# An antibody Fv against a gamma-butyrobetaine hydroxylase-like domain

The surface this Fv covers is mostly beta strand, with exposed backbone, several acidic side chains and a neighbouring hydrophobic patch. It belongs to a gamma-butyrobetaine hydroxylase-like N-terminal domain-containing protein from Actinomycetota.

Target sequence: MSPSASERQPDVTDITIERATMELRLEFDDGLSGTIGLTELRLNCPCATCRAARQAGRAPWPTSNSQQTLELTDASLVGAWGLGITWNDGHATGIYPFASLHDWIRLGRPGFTPDSGLGN

Starting Fv: VH: QVQLVQSGAEVKKPGSSVKVSCKASGYTYAIADDSWVRQAPGQGLEYLGIIFYINGVINYNEKFKGRVTITADKSTSTAYMELSSLRSEDTAVYYCARREIPIIDDSKDTMVWGQGTMVTVSS VL: DVVMTQSPLSLPVTLGQPASISCRSSQSLLNDNGRTKLYWFQQRPGQSPRRLIYEGSNRDSGVPDRFSGSGSGTDFTLKISRVEAEDVGVYYCMQRLQITLTFGQGTKLEIK

Predicted starting complex, target first:
Amino acid sequence: MSPSASERQPDVTDITIERATMELRLEFDDGLSGTIGLTELRLNCPCATCRAARQAGRAPWPTSNSQQTLELTDASLVGAWGLGITWNDGHATGIYPFASLHDWIRLGRPGFTPDSGLGN
Amino acid sequence: QVQLVQSGAEVKKPGSSVKVSCKASGYTYAIADDSWVRQAPGQGLEYLGIIFYINGVINYNEKFKGRVTITADKSTSTAYMELSSLRSEDTAVYYCARREIPIIDDSKDTMVWGQGTMVTVSS
Amino acid sequence: DVVMTQSPLSLPVTLGQPASISCRSSQSLLNDNGRTKLYWFQQRPGQSPRRLIYEGSNRDSGVPDRFSGSGSGTDFTLKISRVEAEDVGVYYCMQRLQITLTFGQGTKLEIK
């Protein structure tokens, strides 16, 4: 049944962040589940500044003033489509689309915006 | 802790429909879902469907997919389950159950059940 | 659909003695996050169900420590170390690996 076989885009059904293990855990309505490391989330932040840094061959983290271990300080839903994360380096501009996180887990590498030059 | 209060008992004729409400009050997390489950007298629990509030996704048990409709009114914090084309074997207590998940610190999700709504289908 | 099978279906127990309820699933309940999507519920007479155990072995808040869940893969056990009068009721296992939830048939626990 081709028209409905792919049907609607996979939707998230569970999101948990475990700061002790530095992991984001996700479950989707298509049965896919998986884990993404928080450091990998930060390094692959989809915001314009971080994309520009990666395109220029620079790591988006650490930023100039901090030698501290990366920590997530807050997370929130953005509409019905994304996860916003605030980091202890002051960075708070990254919004991770659930569709992109699904691709990331399915492919085993960052899957948002296939053209961004994330180096994966 | 969230509390769920369901609408009162109903007596229905075969062929009609019933709409059961489930109103949430108290603290709620951003990630939540409501499941609908029924229990015929002296029998076990049977899943009807689920609504995920993060994105509005609804799944129905295929056994009931032609007859069950789940909706929600966010302004009143109320979910609804409607069962159409009622038969005598639909006589059961109907429950809603809410699962809520905090996003950070992997705090334990919570689950609470409504008090149940008895639906009796008789000629 | 994942089929959940409980045994025994009726469990008479002497007050103060242990009780053990078995649940078997038709497929592994371990997801790719390493979470076991198996849950135990208690339904006391005339009441709504109450979740006791989530993800195989974790007790919900307010559940006495005499309740424990164990098992992995397809075979799971709920144990009550010392049955009390308030434990009378029906116990269900449930899977949440698939979005379509399925329950075991229930185990009725009674005091002899």

All structures and shifts in binding described here come from computation, not experiment. Binder residues carry H: or L: for the heavy or light chain and are numbered sequentially along each; target residues have no prefix. Each trial is compared with the parent sequence, the best design up to that point.

## CDR-H3 along the strand

Trial 1 makes the change H:S107G, at a serine with no steady target contact. Predicted affinity rises, and the glycine is carried forward. It only grazes Thr16, but H:Asp106 gains a hydrogen bond to the Arg19 backbone, while H:Asp105 loses its backbone bond to Ile17 and salt bridge to Arg19. Glycine may let the loop settle more comfortably.

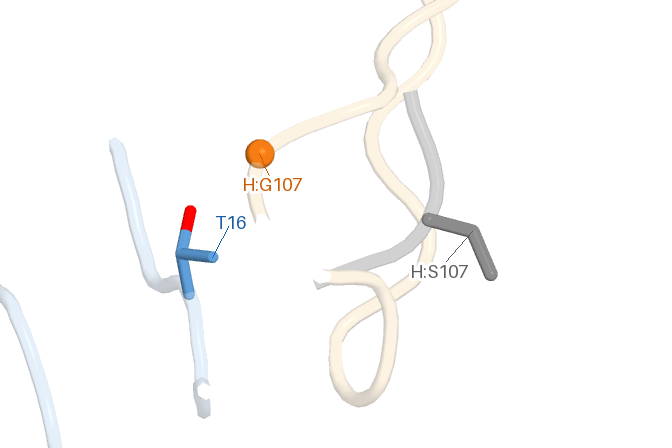
H:S107G near Thr16, with the old side chain gray, the new residue orange and the target blue. These views use one predicted model apiece and draw its polar contacts as dashes; the discussion ignores those that don't recur across predictions.

In trial 2, H:R99W replaces an arginine that forms a salt bridge with Asp14. Predicted binding is much weaker. The model cannot place the tryptophan reliably, so lost charge and added bulk are only plausible explanations.

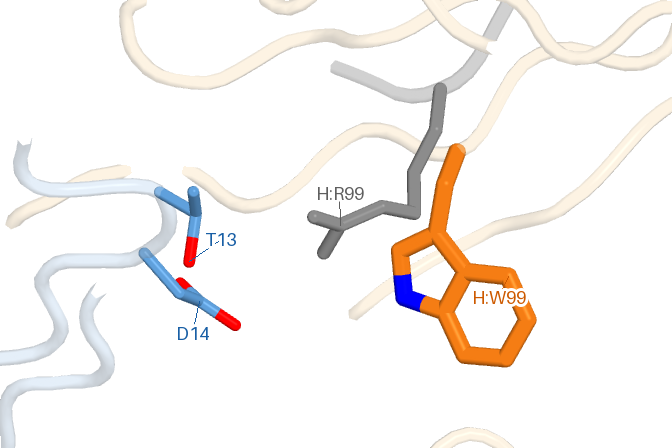
H:R99W beside Thr13 and Asp14.

Trial 3, H:I104T, alters an isoleucine lying against Arg19, Leu72, Asp74 and Ala75. The change is expected to hurt badly. Threonine makes only glancing contacts, and a new backbone bond between H:Asp106 and Ile17 does not compensate. This patch probably needs the larger nonpolar surface.

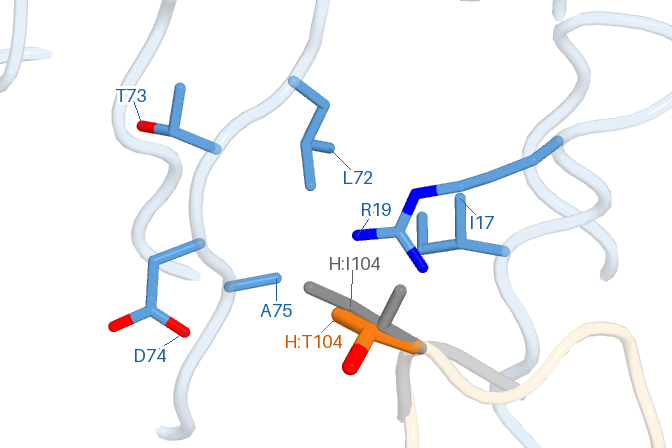
H:I104T among Ile17, Arg19, Leu72, Asp74 and Ala75.

H:Asp106 bonds to the Arg19 backbone and rests against the like-charged Glu18. Changing it in trial 4, H:D106S, is predicted to be neutral, and the parent stands. Serine brushes Thr16 and Glu18, while H:Asp105 takes over the Arg19 bond and now lies near Glu18 itself. The repulsion seems simply to move.

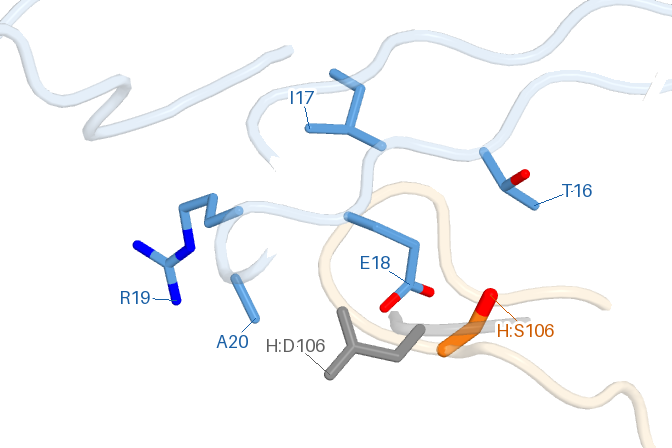
H:D106S with Thr16, Glu18 and Arg19.

Trial 5 returns to the arginine paired with Asp14, with H:R99Y. Predicted affinity falls sharply. Tyrosine scarcely reaches Asp14, and contacts from H:Asn55 to Asp11 and H:Asp106 to Arg19 disappear. A large neutral ring appears a poor substitute for the charge pair in this parent.

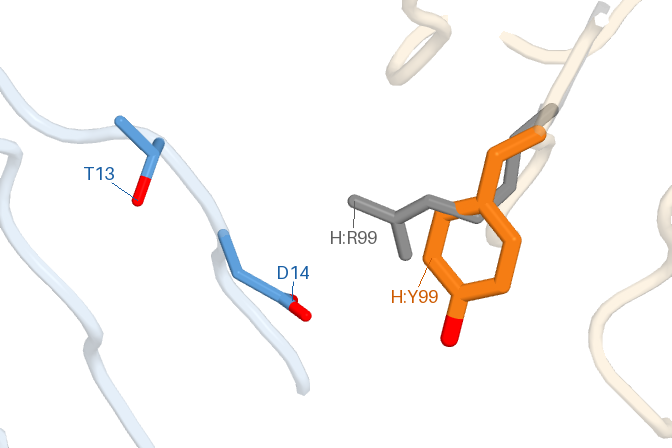
H:R99Y beside Thr13 and Asp14.

## The flanking loops, CDR-L1 and CDR-H2

Trial 6, L:D32G, removes the side chain of an aspartate that bonds to Ser33 through its own backbone. The change is expected to help and joins the parent sequence. That bond survives, while H:Ile54 loses Val12 and L:Asn33 loses its bond to Gly34. These contacts do not explain the gain.

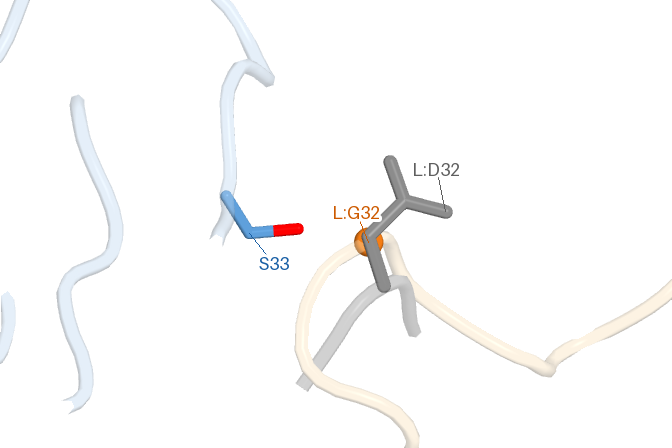
L:D32G next to Ser33.

In trial 7, H:V57K replaces a valine resting on Asp11. By the model, this design is less likely to bind. Lysine keeps that contact and forms salt bridges with Asp11 and Asp29, though L:Arg35 loses its packing against Arg25. Perhaps the new pairs do not repay the cost of desolvating and ordering a lysine.

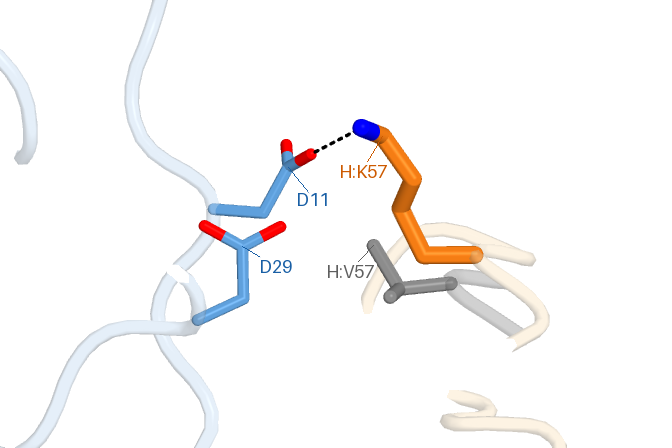
H:V57K with Asp11 and Asp29.

Trial 8 makes H:N55K, where asparagine hydrogen-bonds to the Val12 backbone. Predicted binding is weaker. Lysine touches Ala80 and pairs with Asp11, and neighbouring H:Ile54 trades Phe98 for Val12 and Ala80. The lost backbone bond may be worth more than the salt bridge.

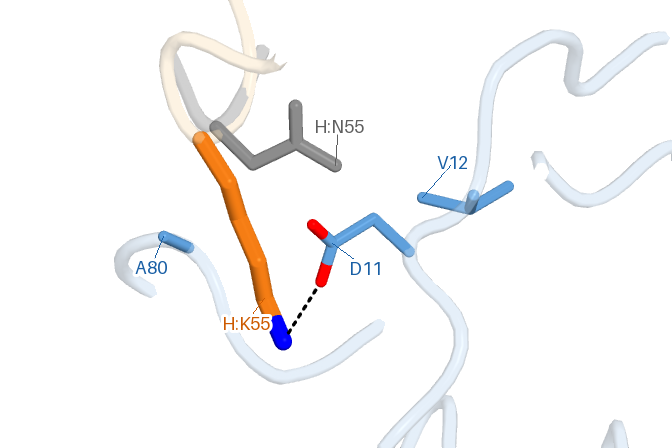
H:N55K with Asp11, Val12 and Ala80.

L:Asn33 lies against Arg25 and Gly34 and bonds to the Leu26 backbone. Trial 9, L:N33L, is predicted to be strongly deleterious. No dependable placement emerges for leucine, which leaves the cause uncertain. It may give up the hydrogen bond without offering a shape that fits in return.

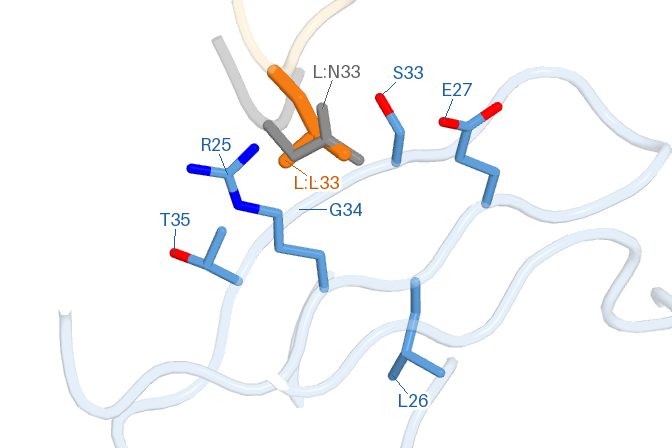
L:N33L near Arg25, Leu26 and Gly34.

## CDR-H3 from Asp14 to the hydrophobic patch

Trial 10, H:I101K, replaces an isoleucine that only skims Asp14, Ile15 and Thr16. Predicted binding is stronger, and lysine enters the parent sequence. It packs against Asp14, forms a salt bridge with it, and hydrogen-bonds to Thr16 and the Ile15 backbone. Elsewhere, L:Asn33 gains bonds to the Gly34 and Thr35 backbones. Unlike the CDR-H2 lysines, this one finds hydrogen-bond partners as well as a charge while displacing little, which probably accounts for the gain.

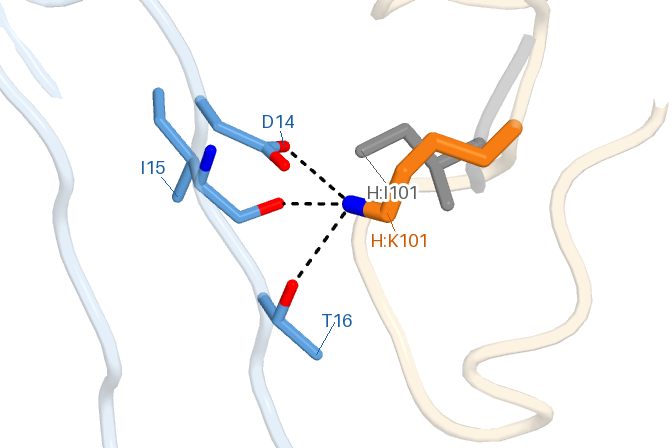
H:I101K with Asp14, Ile15 and Thr16.

H:Ile103 pairs backbone to backbone with Ile17 and contacts Ile17, Ala75, Ser76 and Leu77. With H:I103L in trial 11, predicted affinity is about unchanged, so isoleucine stays. Leucine retains the backbone bond and exchanges Leu77 for Ile15 and Leu83, suggesting that either aliphatic shape covers the patch adequately.

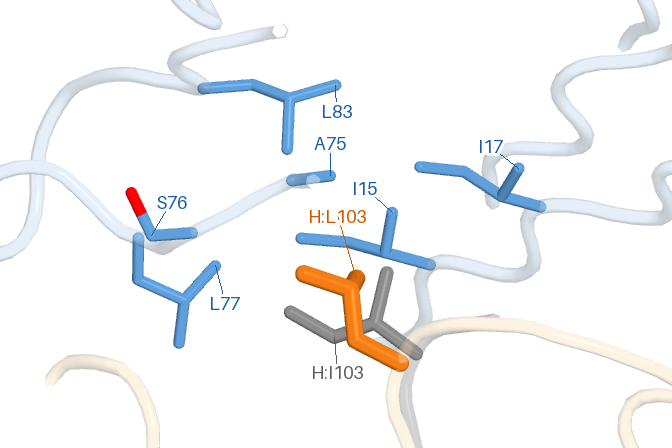
H:I103L among Ile15, Ile17, Ala75, Ser76, Leu77 and Leu83.

## The tip of CDR-L1

Trial 12, L:G32N, revisits the glycine whose backbone bonds to Ser33. The change is predicted to be neutral and is not kept. Asparagine preserves the bond and adds packing and another hydrogen bond to Ser33. Since both uncharged residues fare alike, the original aspartate's charge may have been the liability on this acidic surface.

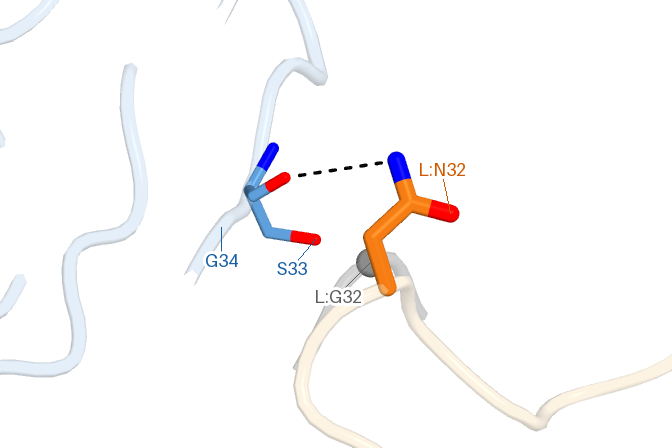
L:G32N next to Ser33 and Gly34.

In trial 13, L:N33W replaces an asparagine that now touches Arg25 and bonds to Leu26, Gly34 and Thr35. Predicted binding holds roughly level, and the parent is retained. Tryptophan lacks those hydrogen bonds but spreads across Arg25 to Glu27 and Ser33 to Thr35. Its broad, flat ring may recover through packing what leucine could not, although the parents differ.

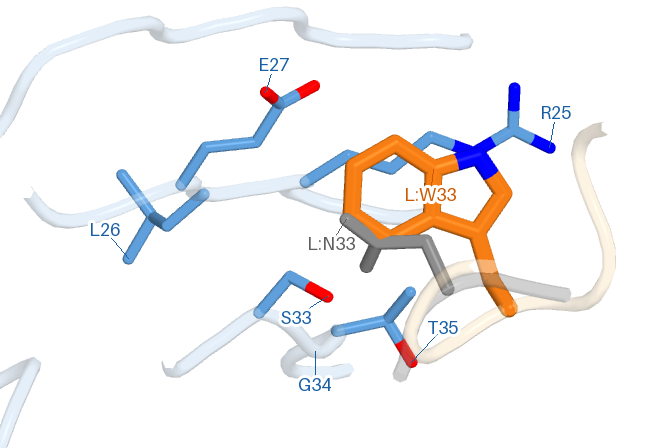
L:N33W with Arg25, Leu26, Glu27, Ser33, Gly34 and Thr35.

## Charged side chains of CDR-H3

In the current parent, H:Asp105 again has its backbone bond with Ile17 and salt bridge to Arg19, and it also bonds to the Arg19 backbone. Trial 14, H:D105E, is expected neither to help nor to hurt, and aspartate remains. Glutamate merely grazes Ile17. These interactions, which come and go between designs, probably contribute little overall.

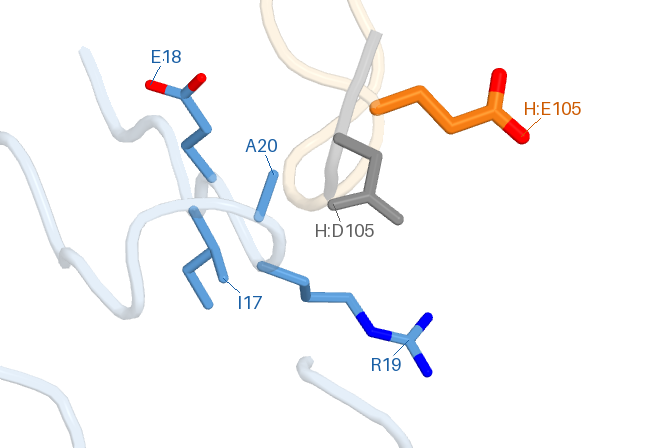
H:D105E near Ile17, Glu18 and Arg19.

Trial 15 applies H:R99H to the arginine bridging to Asp14. Predicted affinity hardly moves, and the parent is unchanged. Histidine makes no stable contact, but L:Arg35 picks up a salt bridge to Asp14 and a hydrogen bond to Thr16. That help, together with H:Lys101, may make H:Arg99 dispensable. Histidine is also smaller than tryptophan or tyrosine, which were tried without H:Lys101, so size and background cannot be separated.

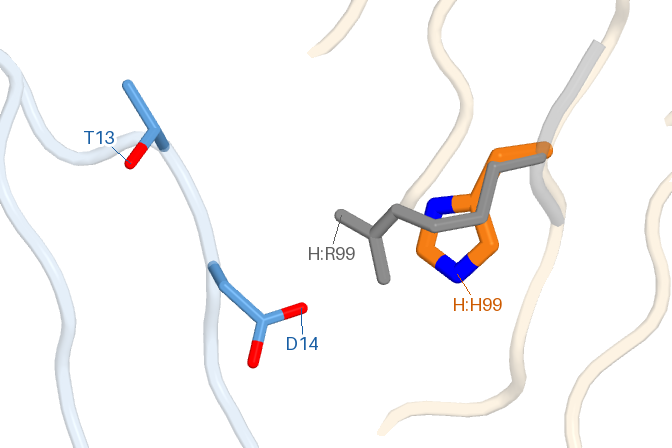
H:R99H beside Thr13 and Asp14.

## The whole interface

The best design combines H:S107G, L:D32G and H:I101K. Its predicted binding is much stronger than that of the starting Fv, and its interface is modelled with confidence.

Final Fv: VH: QVQLVQSGAEVKKPGSSVKVSCKASGYTYAIADDSWVRQAPGQGLEYLGIIFYINGVINYNEKFKGRVTITADKSTSTAYMELSSLRSEDTAVYYCARREKPIIDDGKDTMVWGQGTMVTVSS VL: DVVMTQSPLSLPVTLGQPASISCRSSQSLLNGNGRTKLYWFQQRPGQSPRRLIYEGSNRDSGVPDRFSGSGSGTDFTLKISRVEAEDVGVYYCMQRLQITLTFGQGTKLEIK

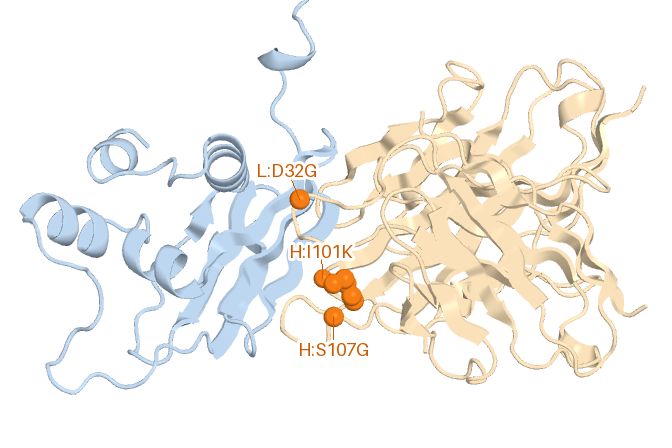
The final complex, with the target pale blue, the binder pale orange and the changes H:S107G, H:I101K and L:D32G as orange spheres.

The predictions favor positive charge at Asp14, especially a lysine at H:101 that also hydrogen-bonds along the strand, supported by H:Arg99. They favor aliphatic cover of the hydrophobic patch, with isoleucine at H:104 and isoleucine or leucine at H:103. Exposed target backbone suits asparagine at H:55 and L:33, though tryptophan can serve at the latter. Glycine is preferred at H:107 and an uncharged residue at L:32, while H:105 and H:106 each tolerate the change tried.

The predictions argue against large aromatics at H:99, threonine at H:104, leucine at L:33, and lysine at H:55 or H:57. Even on this acidic surface, a new salt bridge alone does not ensure stronger predicted binding.